Client: The target is a PTS sugar transporter subunit IIA from Liquorilactobacillus: MTRLFSLNHIFLNQNLVTKDQVFRYLAQKAVELSLGEDDKLIFDAFQQRELQSSTGMQNGIAMPHAISADILQPGVIYISLSKSINDWVTFDDTKVNKVVALLAPKDEVKQHLETLSEFASSLIDDEKRQSLDKCKTASEVFNLLKLGGD
The binder is a minibinder of 82 residues, starting from this sequence: DKLKKIRKKILEMSEEDQFLLFLYVQFLLKAENTGDEEGYEKAKEVAEMASEDAREVVEEIEELDNDELAVVYYTLSFLLFQ

Predicted structure:
């Protein structure tokens, strides 16, 4: 399996101001990263998932996901936002400023549950989240997240 | 690792039980973060609808702190929705 998370999956200080702008950006980057071929269909997959229930989590984090036949390769995309956005409902009423997106082909859902849970677990640590706020490079973010890939 | 064990048990459940757990955890998170007492009652009602095997996992979930509960919620969300 190709690495789910790499330096070119990290996009810092993005000026995206709505949840749908984030989904559009994610879809465009997914095509650029060869995770899928049709950004409109990938955008629709993010929207359809979000309509079921918000993918906002806690502590300024959202974890949207697109699991669809339109995804050809699994991947994780990290986005930090230059300003927190208000239209992503979270469980603790924090405003989202970090986005950790999972994209996966439909038949690979179970294969990625451990990786997804590890991303969520790494963000539980307050000190790690505060350190992410100080990161200026993709390399710094990548090193802090230390995914199970060693 | 308690979360890894819970995740494994969730994967072995029916989709119906997984969805009931998702609603259960969702109600708990809302109740804990907003103080909504009605949410705790709804979580209890959902737990009573689950199979015997799923109820064992409910007891394990009740021992989790708020951050761990959020991880379980996202795991179920990933599994159930596309």
């Amino acid at each position: 399996m190709t690495r789910l998370f790499s330096l070119n999956h990290i996009f810092l200080n993005q000026n995206l101001v709505t949840k749908d702008q984030v989904f559009r950006y994610l879809a465009q980057k997914a095509v650029e990263l060869s995770l899928g071929e049709d950004d409109k269909l990938i955008f629709d997959a993010f929207q359809q998932r979000e309509l079921q229930s918000s993918t906002g989590m806690q502590n300024g984090i959202a974890m949207p996901h697109a699991i669809s036949a339109d995804i050809l390769q699994p991947g994780v995309i990290y986005i930090s936002l230059s300003k927190s956005i208000n239209d992503w409902v979270t469980f603790d009423d924090t405003k989202v400023n970090k986005v950790v997106a999972l994209l996966a082909p439909k038949d690979e859902v179970k294969q990625h549950l451990e990786t997804l849970s590890e991303f969520a677990s790494s963000l539980i640590d307050d000190e790690k989240r505060q350190s992410l706020d100080k990161c200026k490079t993709a390399s710094e973010v990548f090193n802090l997240l230390k995914l199970g890939g060693d | 690792d308690k979360l890894k064990k819970i995740r494994k048990k969730i994967l072995e459940m029916s989709e119906e039980d997984q969805f009931l757990l998702f609603l259960y955890v969702q109600f708990l998170l809302k109740a804990e973060n907003t103080g909504d007492e009605e949410g705790y009652e709804k979580a209890k009602e959902v737990a009573e609808m689950a199979s015997e095997d799923a109820r064992e996992v409910v007891e394990e979930i009740e021992e989790l702190d708020n951050d761990e509960l959020a991880v379980v919620y996202y795991t179920l969300s990933f599994l159930l929705f596309q």
Where do they meet?

Consultant: The binder's helix 1 (R7, L11) lies along a target helix that includes K110, L113, E114 and S117. Its helix 2 (L29, N33) faces the target's F91 loop and Q58. Helix 5 covers the middle: V71 near the target's A120 and I124, Y74 near M57 and M63, and F78 in a greasy patch of H65, I67, L102, V109, L113 and L116. All of this, like every effect we discuss, comes from a structure prediction model and may not hold for real binding.

Client: The starting design is the first incumbent. What about L29W+E68W?

Consultant: L29, on helix 2, packs against the target's F91; E68, on helix 5, just grazes I124. The double mutant is expected to hurt, so the incumbent stays. Yet W29 reaches the target's M57 and Q58 as well as F91, with an H-bond to Q58, and W68 lies against S121 and I124. The contacts don't explain the loss, and the two mutations can't be separated.

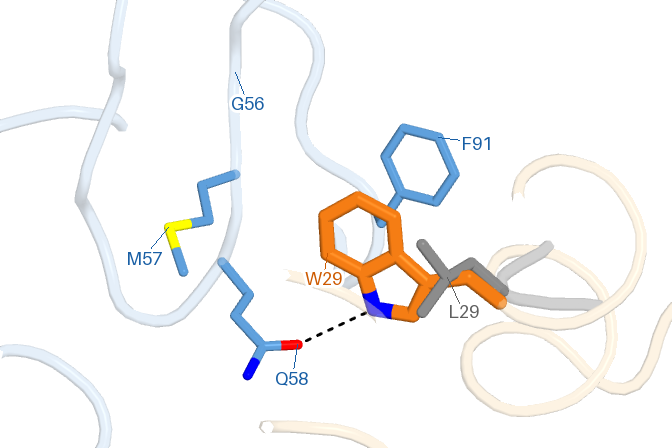
L29W on the binder, with the old side chain in gray, the new one in orange and the target's G56, M57, Q58 and F91 in blue. Here and below, any dashes link polar atoms that lie close in one sampled model; some don't hold up in repeat predictions, and the text doesn't count them.

Client: And T34K, further along helix 2?

Consultant: T34 has no steady contact with the target. The mutation is expected to help, and K34 joins the incumbent. The lysine packs on the target's F91 and forms a salt bridge with D93. Probably the longer side chain gains by reaching a surface that threonine misses, and its positive charge suits an acidic neighbor.

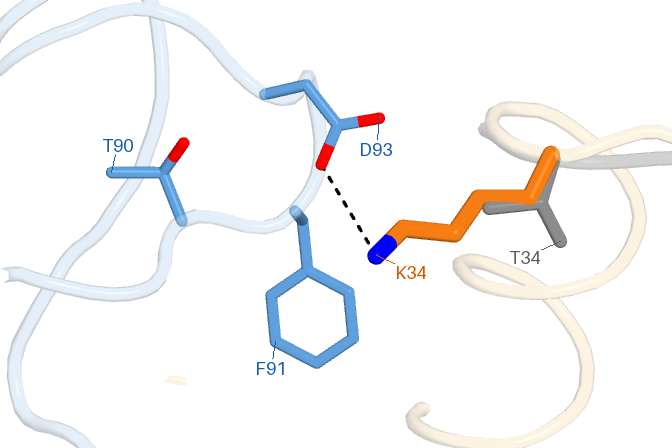
T34K on the binder, near the target's T90, F91 and D93.

Client: Now K30Y+Q82F, on that new incumbent.

Consultant: K30, on helix 2, packs on the target's F91, while Q82, in the C-terminal loop, touches I67 and V109. Together the mutations are expected to hurt, and neither is kept. Y30 still meets F91, and F82 spreads over many target residues, among them H65, I67, L102 and L116. More contact doesn't bring a better prediction here, and the contacts don't say why.

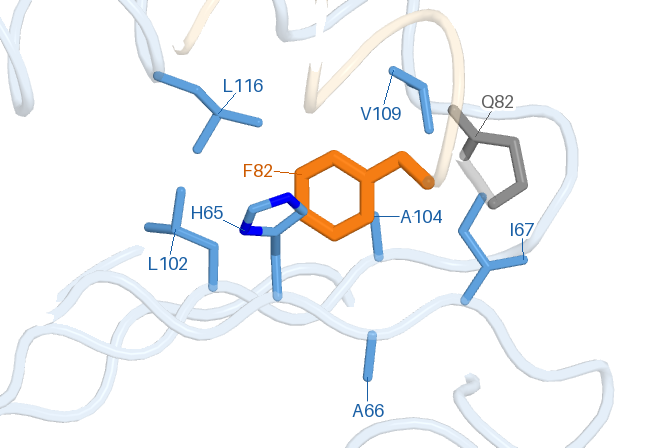
Q82F on the binder, near the target's H65, A66, I67, L102, A104, V109 and L116.

Client: What does V71T do on helix 5?

Consultant: V71 packs on the target's A120 and I124. The mutant is expected to hurt, so valine stays. T71 keeps A120, picks up S121 and loses I124; elsewhere, R7 loses its packing on the target's L113 and E114. Threonine's polar hydroxyl may suit the greasy I124 less well than valine does.

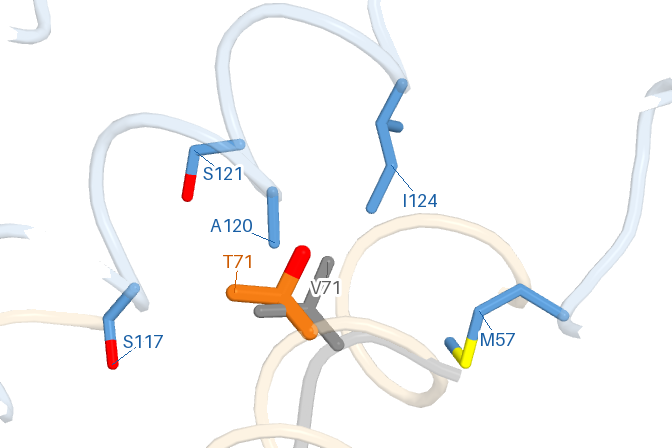
V71T on the binder, near the target's M57, S117, A120, S121 and I124.

Client: Does K34 need its charge? Try K34Q.

Consultant: K34 packs on the target's F91 and pairs with D93. Glutamine is expected to make little difference, and the incumbent keeps its lysine. Q34 has no salt bridge and only light contact with F91. The charge pairing therefore seems to add little by itself; a long polar side chain may be enough.

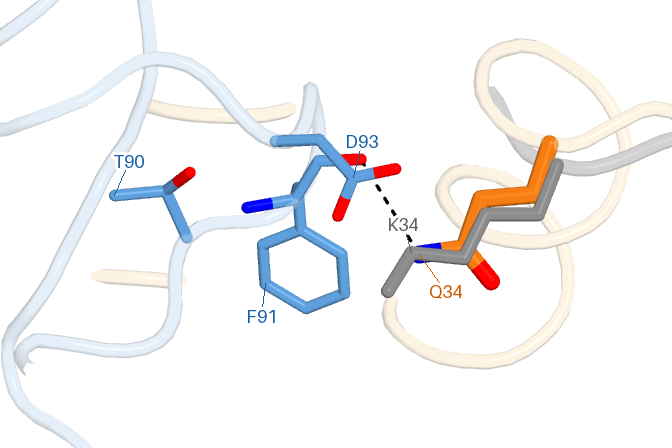
K34Q on the binder, near the target's T90, F91 and D93.

Client: N33L, then, one position earlier?

Consultant: N33 makes H-bonds to the target's Q58 and to the backbone of F91, and also packs on F91. Leucine is expected to hurt, and asparagine stays. L33 keeps only the packing on F91, and the H-bond from the binder's N66 to Q58 goes too. A nonpolar side chain can't replace those H-bonds, which is the likely reason.

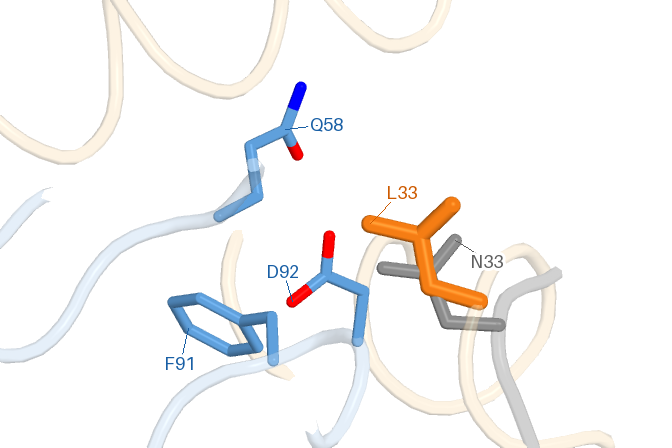
N33L on the binder, near the target's Q58, F91 and D92.

Client: Back to V71, which packs on the target's A120 and I124. What if it becomes much larger, as V71Y?

Consultant: The predictions put this mutant about level with the incumbent, which is left unchanged. Y71 gives up A120 and I124 for the target's S117, E118 and S121. Meanwhile R7 gains a salt bridge with the target's E114, and the binder's D67 ends up near D125, a like charge. The gains and losses may roughly cancel.

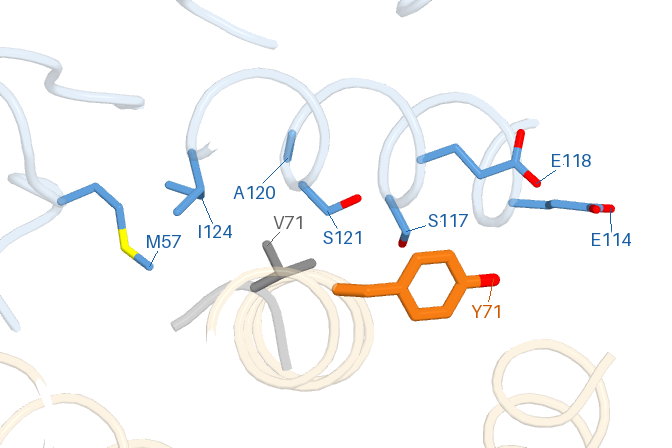
V71Y on the binder, near the target's M57, E114, S117, E118, A120, S121 and I124.

Client: F78 sits in the greasy patch. How does F78L fare?

Consultant: F78 packs on the target's H65, I67, L102, V109, H112, L113 and L116. Leucine is expected to help, and L78 enters the incumbent. It touches only H65, L113 and L116, so the contact list doesn't account for the gain. At most, it suggests that a smaller nonpolar side chain still suits this patch.

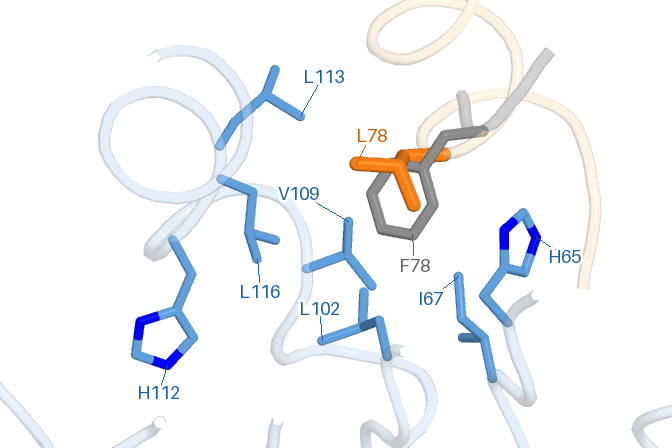
F78L on the binder, near the target's H65, I67, L102, V109, H112, L113 and L116.

Client: With L78 in place, what about F27N+V71T?

Consultant: F27, on helix 2, has no steady contact with the target; V71 now packs on S117, A120 and S121. The pair is expected to change little, and neither mutation is adopted. N27 makes no steady contact either, and T71 holds S117 and S121 but not A120. Threonine alone looked harmful in the earlier incumbent, but with both the background and a second mutation changed, the cause of the difference is unclear.

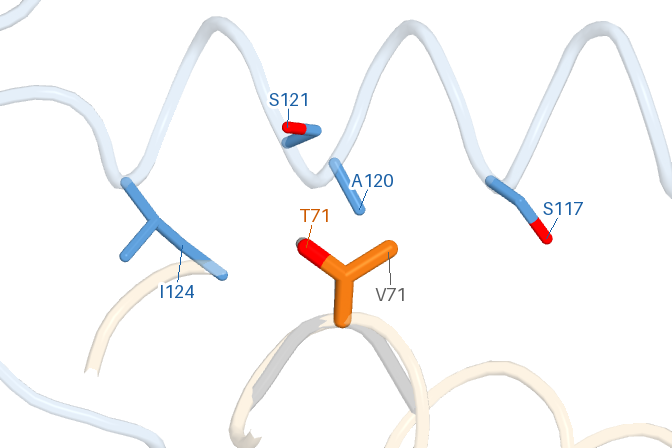
V71T on the binder, near the target's S117, A120, S121 and I124.

Client: Y74F removes just a hydroxyl. Does that matter?

Consultant: Y74, on helix 5, packs on the target's M63 and A120. The mutant is expected to hurt, so tyrosine remains. F74 keeps both contacts and adds L116, while an H-bond from F81's backbone to the target's H65 disappears. Losing the polar hydroxyl may be the cost, though the incumbent shows no H-bond from Y74 to the target.

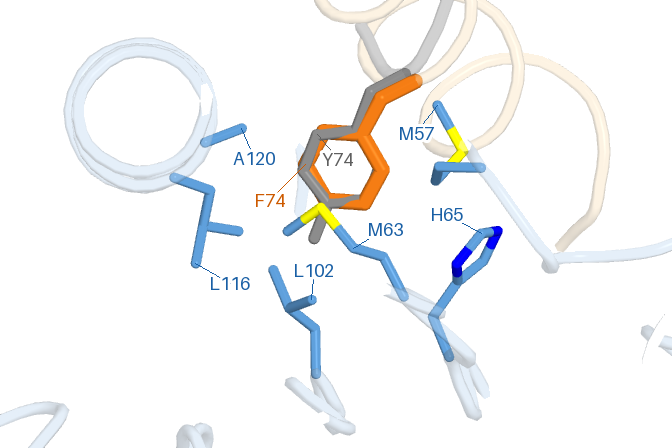
Y74F on the binder, near the target's M57, M63, H65, L102, L116 and A120.

Client: Next, Q18L+Q82S.

Consultant: Q18, on helix 2, has no steady target contact. Q82 packs on the target's I67 and K106, and its backbone H-bonds to Q52. The double mutant is expected to help, and both mutations are carried forward. L18 still has no steady contact, and S82 keeps only I67. R7 gains an H-bond to the target's S117, but K4 loses its salt bridge with E114. The contacts give no clear reason, and the credit can't be divided.

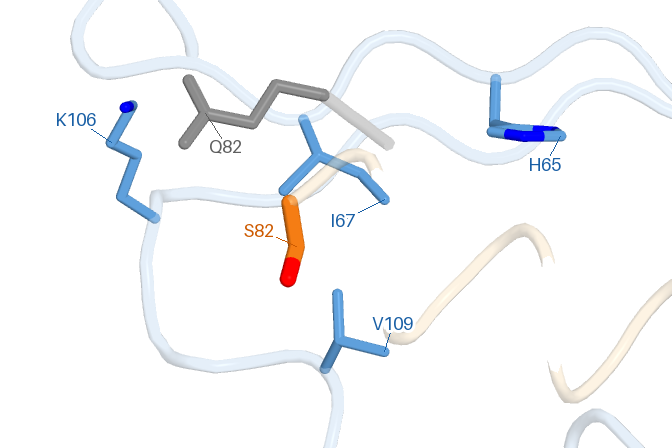
Q82S on the binder, near the target's H65, I67, K106 and V109.

Client: Could an aromatic work at N33, as N33F?

Consultant: N33 H-bonds to the target's Q58 and packs on F91 and D92. Phenylalanine is expected to hurt, and the incumbent holds. F33 packs on all three of those residues, but its H-bond to Q58 is gone, as is N66's. As with leucine, the likely problem is a nonpolar side chain where a polar one is wanted.

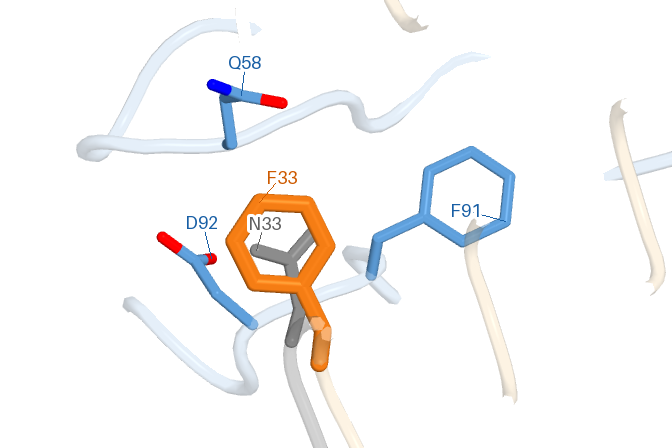
N33F on the binder, near the target's Q58, F91 and D92.

Client: And L29I+Y74M?

Consultant: L29 packs on the target's F91, and Y74 on M63, H65 and A120. This mutant is expected to hurt, so both residues stay. I29 still meets F91; M74 gains M57 and L102 but loses A120. K34 also loses its packing on F91. Methionine, like phenylalanine, lacks tyrosine's hydroxyl, which may contribute, but L29I is not tested separately.

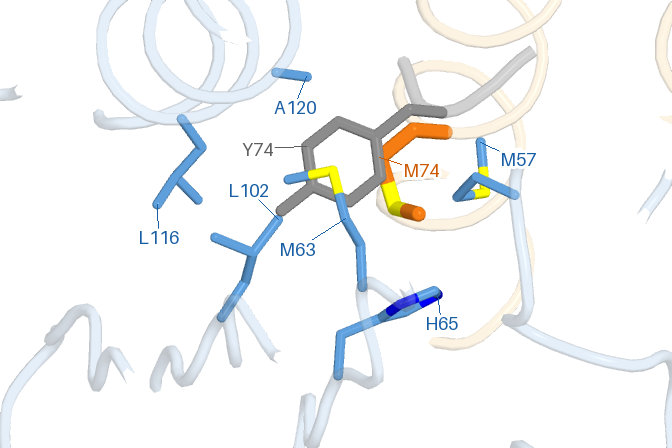
Y74M on the binder, near the target's M57, M63, H65, L102, L116 and A120.

Client: What if L78 becomes charged, as L78E?

Consultant: L78 packs on the target's H65, L102, L113 and L116. Glutamate is expected to hurt badly, and leucine stays. E78 keeps H65 and L116 but loses L102 and L113. The likely reason is plain: a negative charge is poorly suited to a mostly greasy patch.

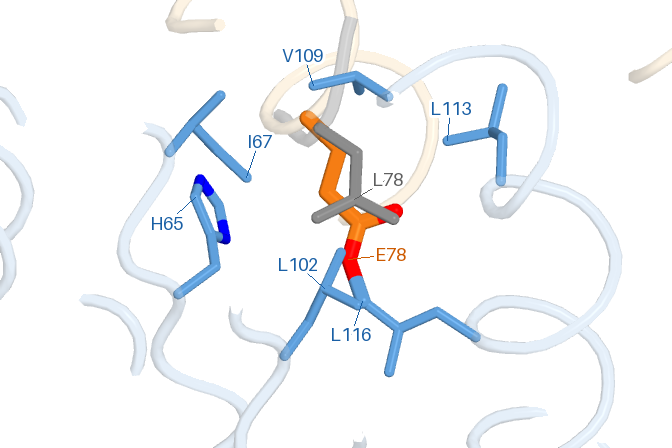
L78E on the binder, near the target's H65, I67, L102, V109, L113 and L116.

Client: R7V+N33F?

Consultant: R7, on helix 1, packs on the target's L113, E114 and S117 and H-bonds to S117; N33 H-bonds to Q58 and packs on F91 and D92. The double mutant is expected to hurt, leaving the incumbent as it is. V7 keeps L113 and E114 but loses S117, and F33 again lacks the H-bond to Q58. Since N33F alone already looks harmful, the share due to R7V is unknown.

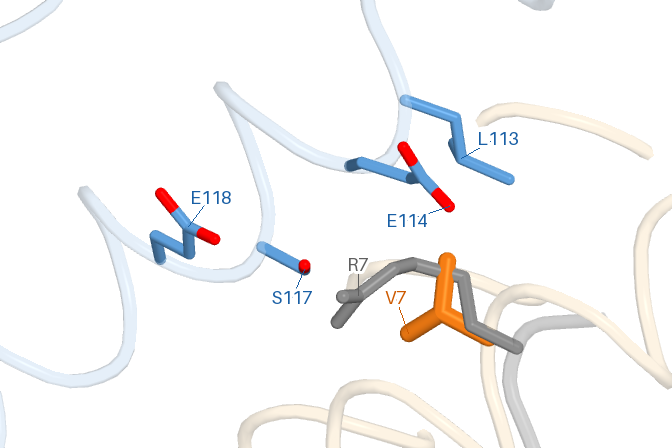
R7V on the binder, near the target's L113, E114, S117 and E118.

Client: D67N, on helix 5?

Consultant: D67 packs on the target's I124 and lies close to D126, a like charge. The mutant is expected to perform about as well as the incumbent, which is retained. N67 keeps I124 and gains an H-bond to Q58, but S77 loses its H-bonds to the target's R49 and H65. Easing the charge clash may be offset by those losses.

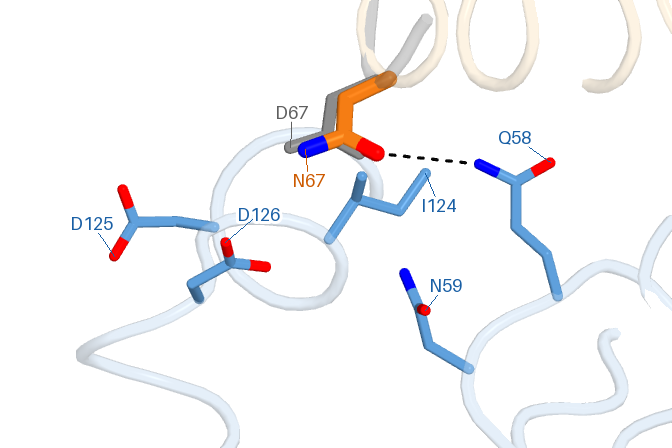
D67N on the binder, near the target's Q58, N59, I124, D125 and D126.

Client: So which design ends up best?

Consultant: The incumbent carrying T34K, F78L, Q18L and Q82S, which is predicted to be far better than the starting design: DKLKKIRKKILEMSEEDLFLLFLYVQFLLKAENKGDEEGYEKAKEVAEMASEDAREVVEEIEELDNDELAVVYYTLSLLLFS

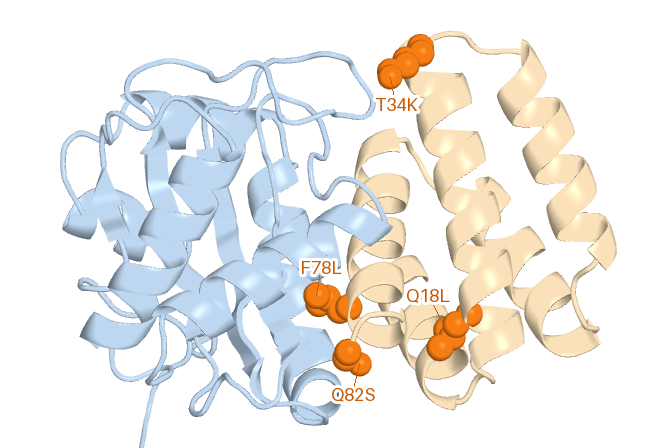
The whole final complex, with the target in pale blue, the binder in pale orange and the side chains that differ from the start as orange spheres.

Client: What does this target want from a binder?

Consultant: The predictions favor a nonpolar side chain at 78, facing the target's H65, L102, L113 and L116: leucine over phenylalanine, and above all no acid. At 33 they favor asparagine, which can H-bond to Q58; leucine and phenylalanine both look worse. At 34, a long polar side chain near F91 and D93 seems useful, with lysine and glutamine about equal. Tyrosine is the safest choice at 74, since phenylalanine looks worse, as does methionine when paired with L29I.

Position 71 is less settled: valine and tyrosine look similar, and threonine's effect varies with its background. At 67, aspartate and asparagine come out level. R7 and L29 make steady contacts, with the target's helix and F91 respectively, but neither is tested alone. The benefit of Q18L+Q82S belongs to the pair. Finally, avoid adding bulk just to gain contacts: the mutants with L29W+E68W and K30Y+Q82F touch more of the target, yet are predicted to be worse.